A phenylalanine on one of the target's helices was the landmark of this site, with side chains from two binder helices gathered around its ring. The target was an RNA-binding S4 domain-containing protein from Oscillospiraceae, possibly just one domain of it.

Target sequence: MERISVKITTEYIKLDSLLKFAGIAETGGHAKEIVQEGDCLVNGETCTQRGKKIRPGDEVTVGDYVLEVSHGH

Starting minibinder: SEPEALALAAELRRDLAVLRVRSERAVREGASLAELERLEAQGLSILAAIDAHPGLDTEGVEEPSEAQRQANEITEGIFAVFKLLREAMRRLRQ

Here is the predicted structure of the unmutated complex.
């Protein structure tokens, strides 16, 4: 299990955008499939909402990765 | 309204065009990690503006409006810039 630090300077980033931003998904279609197939946990709970707002302090688990979202400043 | 959404999309498309040119120059000229991070922050701000406006948001929409189609194109352009910046930042962190 690999932990990846993802820094955002905005209030939030949508879940499907986060997967692309972190490099987990190469395309929006790939990100959509990952989320809709139930492969994402947001703070330990399965989330199938592509537009789920992910904020600093949240963790997203996908495949072998844990994305730790934090403030960029 | 659709006219308002189209106007915002046009503004954000111009912002993306500027960001793309600046990012390409920064990478070509060997900009610092801090400069690349500032450009990334600008991309995140454009993305947030798209995500905040119902007229541009395409979640759950099968037949997007013209403004929503433009927002999708802008979003893809933003992520192309992120890919460019991320690659450059990765090289600097080695």
């Amino acid at each position: 299990m690999e932990r990846i630090s993802v820094k955002i300077t905005t209030e939030y980033i949508k879940l499907d955008s986060l997967l692309k931003f972190a490099g987990i998904a190469e395309t929006g279609g790939h990100a959509k499939e990952i989320v809709q197939e139930g492969d994402c946990l947001v703070n330990g709970e399965t989330c199938t909402q592509r537009g789920k707002k992910i904020r600093p302090g949240d963790e997203v688990t996908v495949g072998d990765y844990v994305l730790e979202v934090s403030h960029g400043h | 309204s659709e006219p308002e959404a189209l106007a915002l999309a046009a503004e954000l498309r111009r912002d993306l065009a500027v960001l793309r040119v600046r990012s390409e120059r920064a990478v070509r000229e060997g900009a610092s990690l801090a400069e690349l991070e500032r450009l990334e922050a600008q991309g995140l701000s454009i993305l947030a503006a798209i995500d905040a406006h119902p007229g541009l948001d395409t979640e759950g929409v099968e037949e997007p409006s013209e403004a929503q189609r433009q927002a999708n194109e802008i979003t893809e352009g933003i992520f192309a810039v992120f890919k460019l910046l991320r690659e450059a930042m990765r090289r600097l962190r080695q």

That landmark was the target's Phe21. The binder's second helix also ran along the target's Ile8 to Lys14, the following loop reached toward target Gly51, and the third helix lay against target Ser17 and Lys20. Every structure and every effect on binding here came from computation, with nothing measured. In each round, a script made substitutions in the incumbent, the best design up to that point.

## Round 1: L47V+D51Q

The substitutions L47V+D51Q, both in the second helix, made predicted binding much weaker. Leu47 had rested against the target's Ile13, while Asp51 had touched target Tyr12 and formed a salt bridge with Lys14. The variant could not be placed reliably, so the shorter hydrophobic side chain and the missing charge were both only suspects.

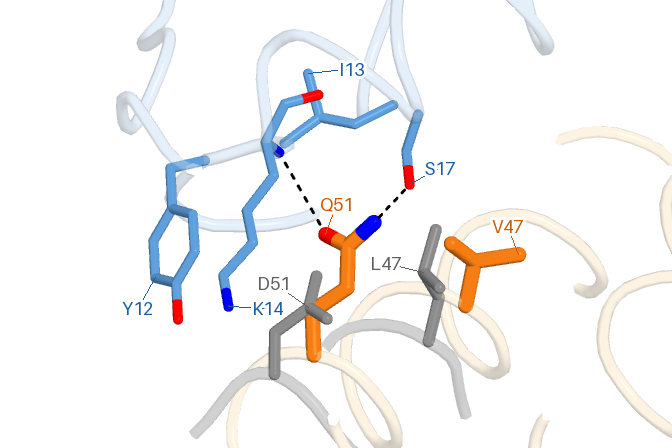
L47V+D51Q beside target Tyr12, Ile13, Lys14 and Ser17, with old side chains gray, new ones orange and target residues blue. Dashes in these pictures mark polar contacts in a single prediction; only those that persist from model to model count as bonds in the text.

## Round 2: L44H+F82L

L44H+F82L gave a far poorer predicted binder. Both original side chains had leaned on the target's Phe21, and Leu44 had also reached target Ile8. No trustworthy arrangement of the complex emerged. A polar histidine and a smaller leucine may have spoiled this hydrophobic cluster.

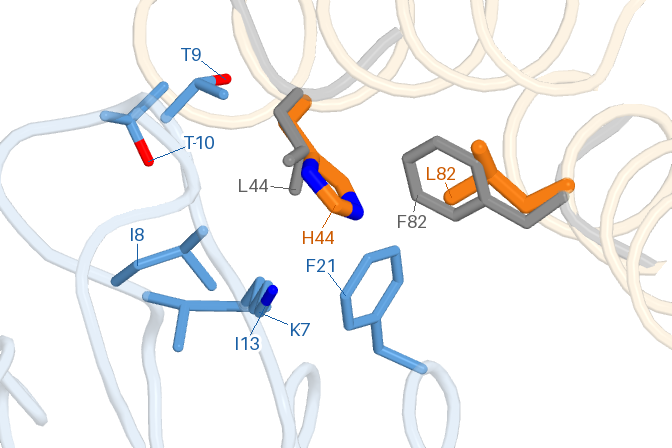
L44H+F82L overlaid on the earlier pose, near target Ile8, Ile13 and Phe21.

## Round 3: D57E+F82K

With D57E+F82K, predicted binding was much weaker, and the binder's position became uncertain. Asp57, in the binder's loop, had paired with target Lys14, and Phe82 had touched target Phe21. Either lengthening the acid or putting a charge where an aromatic ring had been could have done the damage.

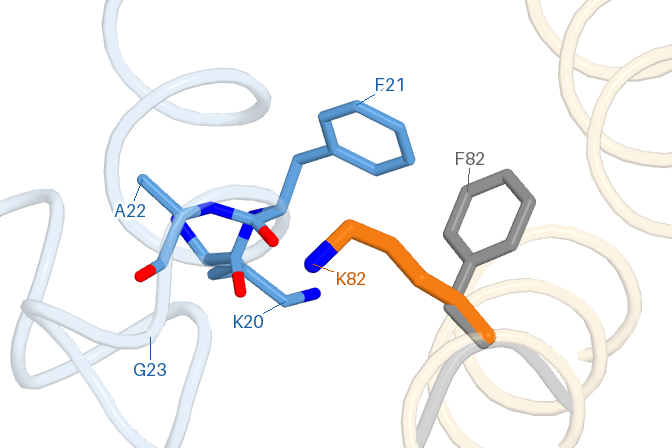
F82K superimposed on the earlier pose, with target Lys20, Phe21, Ala22 and Gly23.

## Round 4: E40A

On its own, E40A weakened predicted binding. Alanine still touched the target's Phe21 from the second helix, as glutamate had, and the binder's Arg86 even gained contacts with target Ala22 and Gly23. The contacts did not explain the decline.

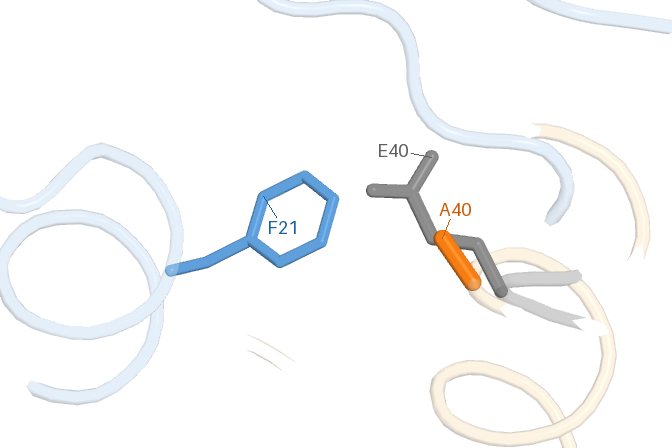
E40A next to the target's Phe21.

## Round 5: S45L+F79Q

S45L+F79Q produced a much poorer predicted binder. Position 45 only grazed the target before and after. Phe79, in the third helix, had lain across target Ser17, Lys20 and Phe21, whereas glutamine hydrogen-bonded to the backbone of target Lys20 and Ala25.

The binder shifted, gaining a salt bridge from its Glu37 to target Lys7 but losing the one from its Asp57 to target Lys14. The new polar contacts may have been a poor exchange for the ring's broad packing.

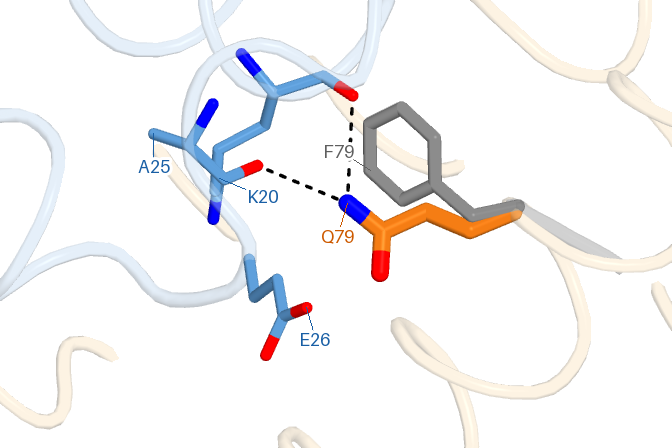
F79Q near target Lys20, Ala25 and Glu26, with the old binder overlaid on the new pose.

## Round 6: E40Y+E76K

Predicted binding was far weaker after E40Y+E76K, and the starting design remained the incumbent. Glu40 had touched the target's Phe21, and Glu76, in the third helix, had formed a salt bridge with target Lys20. Crowding by tyrosine or repulsion between lysines was plausible, but there was no dependable model in which to check.

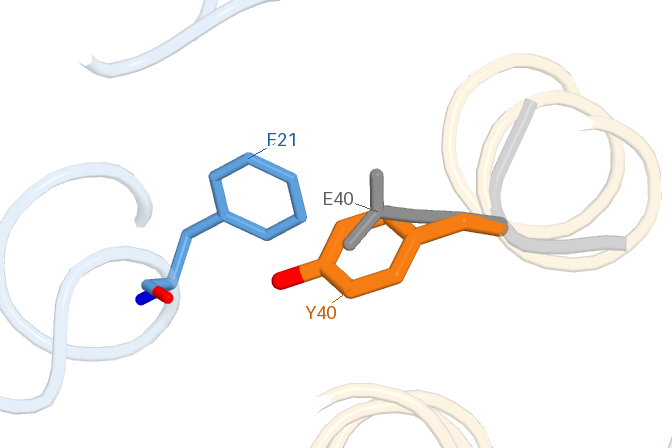
E40Y placed on the earlier pose, beside target Phe21.

## Round 7: L19W

L19W made a better predicted binder, which became the incumbent. Neither leucine nor tryptophan at this first-helix position kept up any contact with the target, so the interface offered no explanation. An effect on the binder's own fold was one possibility.

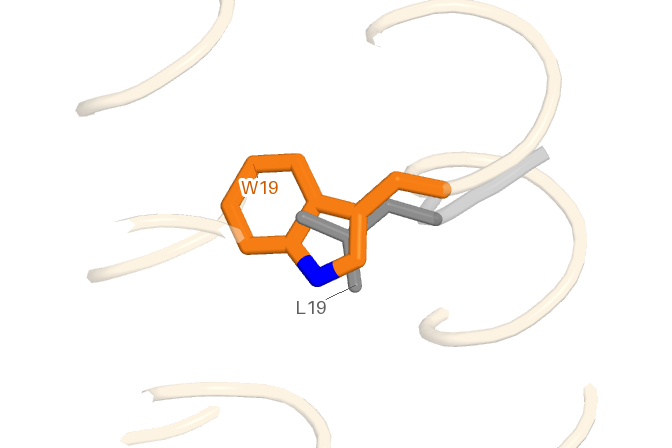
L19W, with no target residue near enough to be drawn.

## Round 8: D51E+H53D

Predicted binding grew stronger with D51E+H53D, and both substitutions were carried forward. Asp51 had formed a salt bridge with target Lys14. Glu51 still lay against that lysine, but now hydrogen-bonded to its backbone and to target Ser17, despite approaching the like charge of target Asp16.

Glutamate's extra methylene probably supplied the reach for these partners. Binder position 53, in the loop, had no lasting target contact in either form, though a contribution from it could not be excluded.

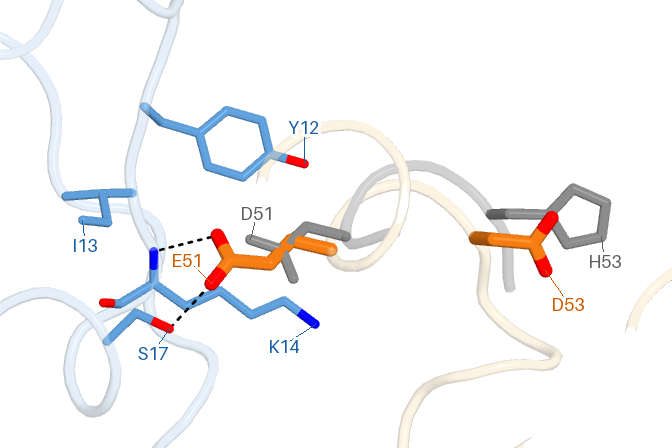
D51E+H53D with the target's Tyr12, Ile13, Lys14 and Ser17.

## Round 9: E51P+R86Q

The E51P+R86Q variant was a poorer predicted binder than the incumbent. Proline gave up Glu51's hydrogen bonds and only brushed target Lys14, while Gln86 bonded to the backbone of target Phe21, a residue Arg86 had by then scarcely touched.

The binder moved: its Leu56 met target Arg50, but its Glu59 let go of that arginine and its Asp57 lost the bridge to target Lys14. Proline, which lacks a polar side chain and tends to disturb helices, was the likelier cause.

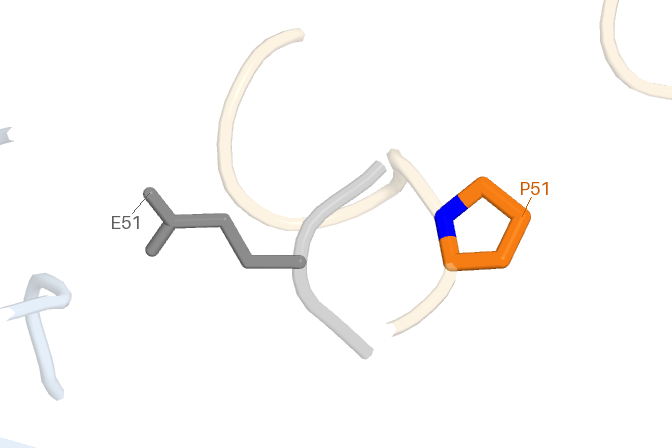
E51P with the old binder overlaid on the new pose and no target residue close enough to draw.

## Round 10: E51D+A52M

E51D+A52M left predicted binding much weaker. Asp51 still touched target Lys14 but lacked glutamate's hydrogen bonds, while Met52 settled against target Tyr12, which alanine had only skimmed. The binder's Leu47 also lost target Ile13, and its Glu59 lost target Arg50. The added packing apparently could not offset these losses.

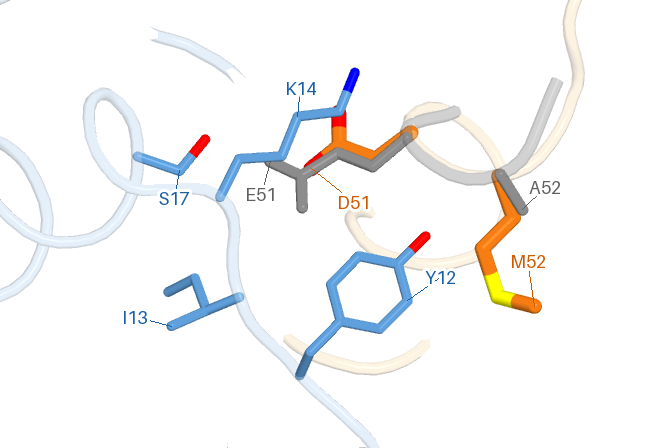
E51D+A52M alongside target Tyr12, Ile13, Lys14 and Ser17.

## Round 11: E40D+L44I

A far poorer predicted binder came from E40D+L44I. Glu40 and Leu44 had both met the target's Phe21, with Leu44 also against target Ile8, and the variant found no convincing placement. Because both substitutions preserved chemical character, the result suggested that length or branching mattered in this part of the second helix.

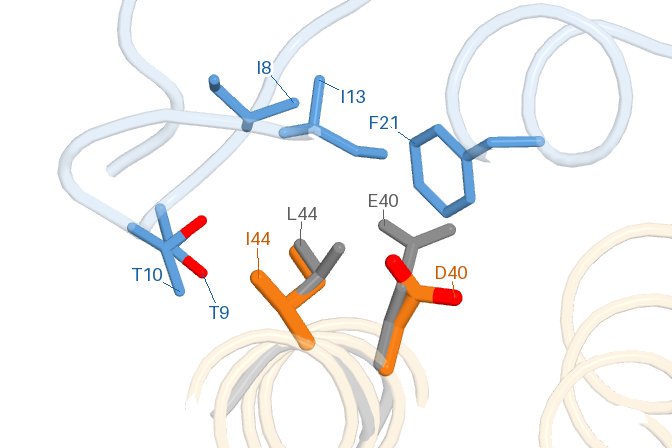
E40D+L44I superimposed on the earlier pose, near target Ile8, Thr10 and Phe21.

## Round 12: T58D+R86Q

T58D+R86Q strengthened predicted binding and gave the next incumbent. Thr58 had made no regular target contact, but Asp58 formed a salt bridge from the binder's loop to target Arg50. Gln86 replaced arginine's glancing touch on target Phe21 with a hydrogen bond to its backbone.

These gains seemed to outweigh the loss of a hydrogen bond from the backbone of binder Glu51 to target Lys14, although neither substitution could be credited alone.

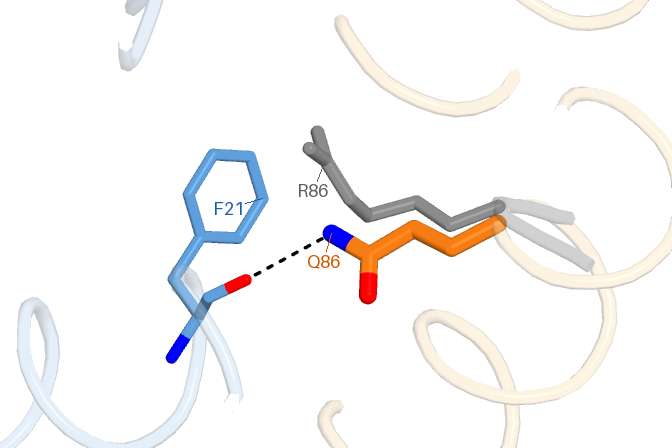
R86Q beside the target's Phe21.

## Round 13: L44I+E51Q

After L44I+E51Q, predicted binding was far weaker. Ile44 kept target Phe21 but touched Thr10 in place of Ile8. Gln51 kept the hydrogen bond to target Ser17 but lost the one to the backbone of Lys14. Binder Leu47 also left target Ile13, and binder Glu59 lost its bond to the backbone of target Arg50. Small changes in shape or charge had apparently spread along the interface.

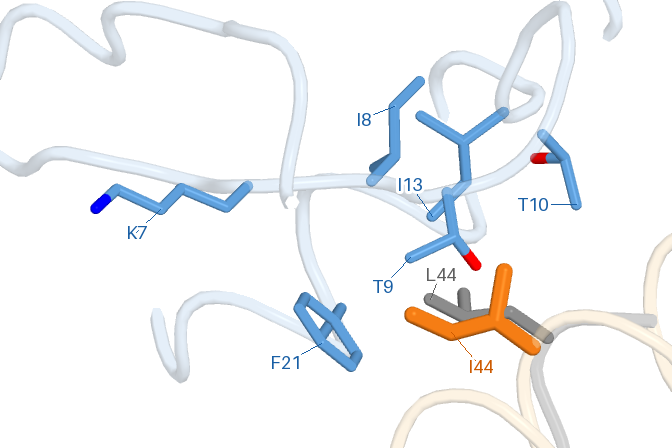
L44I among target residues including Ile8, Thr10, Ile13 and Phe21.

## Round 14: A41S+F79Y

A41S+F79Y yielded a poorer predicted binder. Ser41 kept alanine's contact with target Thr9 and added a hydrogen bond, and binder Glu51 regained its backbone bond to target Lys14. Tyr79, however, held only target Lys20, giving up Ser17 and Phe21, and the binder's Lys83 lost a salt bridge with target Glu26. The added hydroxyl may have displaced the ring.

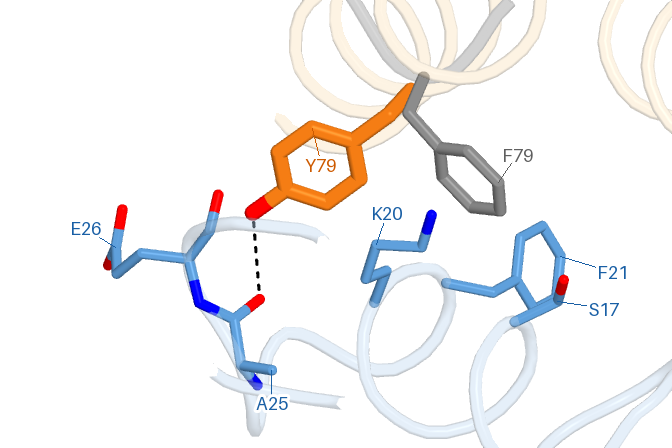
F79Y with target Ser17, Lys20, Phe21, Ala25 and Glu26.

## Round 15: L44Y

The single substitution L44Y made predicted binding much weaker. Leucine had fitted against the target's Ile8 and Phe21, and with tyrosine no reliable complex was found. Here the loss belonged to position 44 alone, probably because a bulky ring with a polar tip did not suit that hydrophobic space.

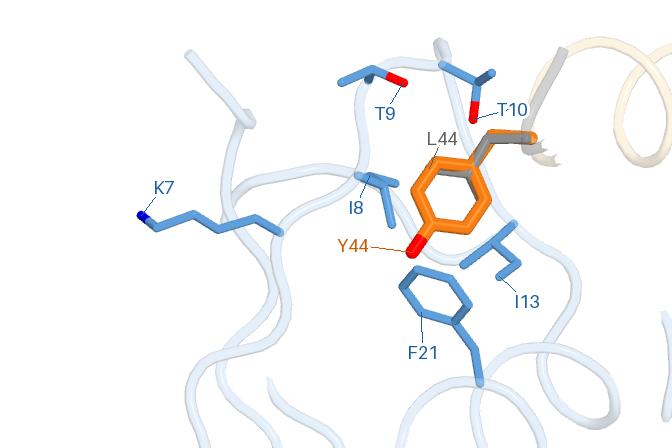
L44Y overlaid on the earlier pose, near target Ile8, Ile13 and Phe21.

## Round 16: S45N+D58Y

With S45N+D58Y, the design was a poorer predicted binder. Asn45 only grazed target Thr10, as serine had. Tyr58 lost aspartate's salt bridge to target Arg50 and found no lasting partner, which supported the value of that charge pair without isolating it.

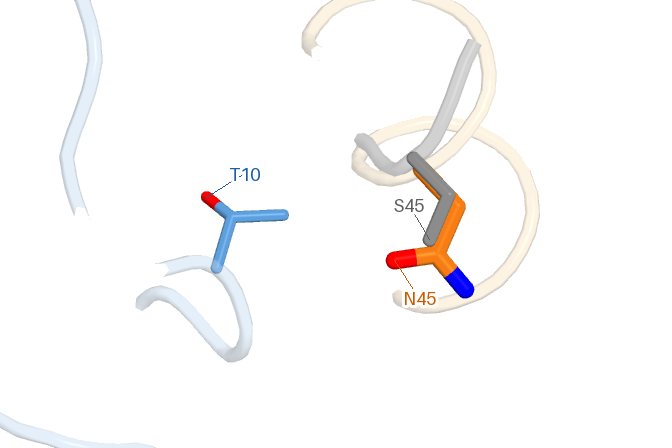
S45N next to the target's Thr10.

## Round 17: L47I+Q86R

L47I+Q86R led to much weaker predicted binding. Ile47 lost leucine's contact with target Ile13 and merely brushed Ser17. Arg86 kept the bond to the backbone of target Phe21 and also lay against that residue, while binder Glu76 gained a salt bridge to target Lys20 and a bond to the backbone of Gly28. The lost packing at position 47 was therefore the more plausible cause.

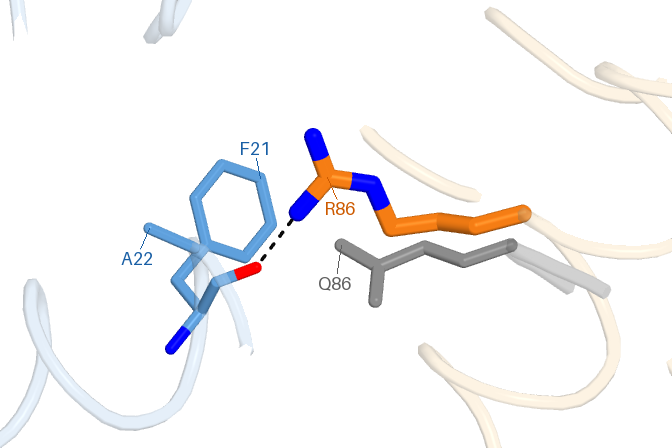
Q86R beside target Phe21 and Ala22.

## The final design

The incumbent from round 12 finished as the best design. It carried L19W+D51E+H53D+T58D+R86Q and was a far better predicted binder than the start, with a confidently modelled interface.

Final sequence: SEPEALALAAELRRDLAVWRVRSERAVREGASLAELERLEAQGLSILAAIEADPGLDDEGVEEPSEAQRQANEITEGIFAVFKLLQEAMRRLRQ

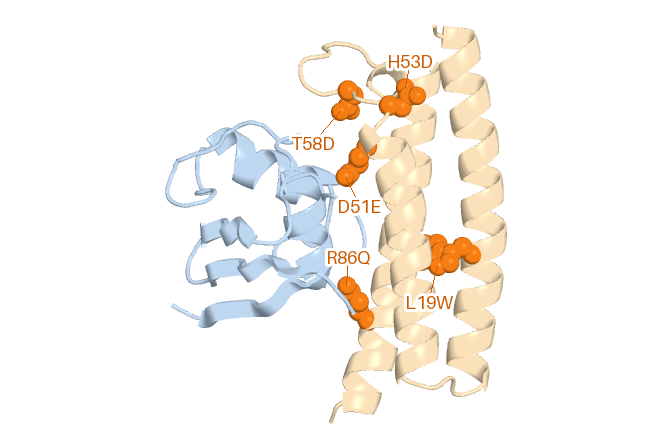
The whole final complex, with the target pale blue, the binder pale orange and side chains that differ from the start as orange spheres.

So what did this target want? The predictions favored a closely fitted hydrophobic center, with the binder's Leu44, Phe79 and Phe82 around target Phe21 and its Leu47 against target Ile13. Beside them, binder Glu40 was preferred to alanine, and the small Ala41 and Ala48 met target Thr9 and Thr10.

Around that center, the favored design placed polar side chains within reach of specific partners. Binder Glu51 hydrogen-bonded to target Ser17 and the Lys14 backbone. In the binder's acidic loop, Asp57 paired with target Lys14, Asp58 paired with target Arg50, and Glu59 bonded to the target backbone at Arg50 and Gly51. On the third helix, Lys83 met target Glu26, and Gln86 bonded to the backbone of target Phe21. Away from the interface, binder Trp19 helped for reasons the contacts did not reveal.

Among things to avoid, the clearest was tyrosine at binder position 44. With less certainty, since the substitutions came in pairs, the predictions also disfavored beta-branched side chains at 44 or 47, replacing the phenylalanines at 79 or 82, and giving up Glu51 or Asp58. Overall, they favored adding polar contacts at the rim while leaving the packing around the target's Phe21 and Ile13 intact.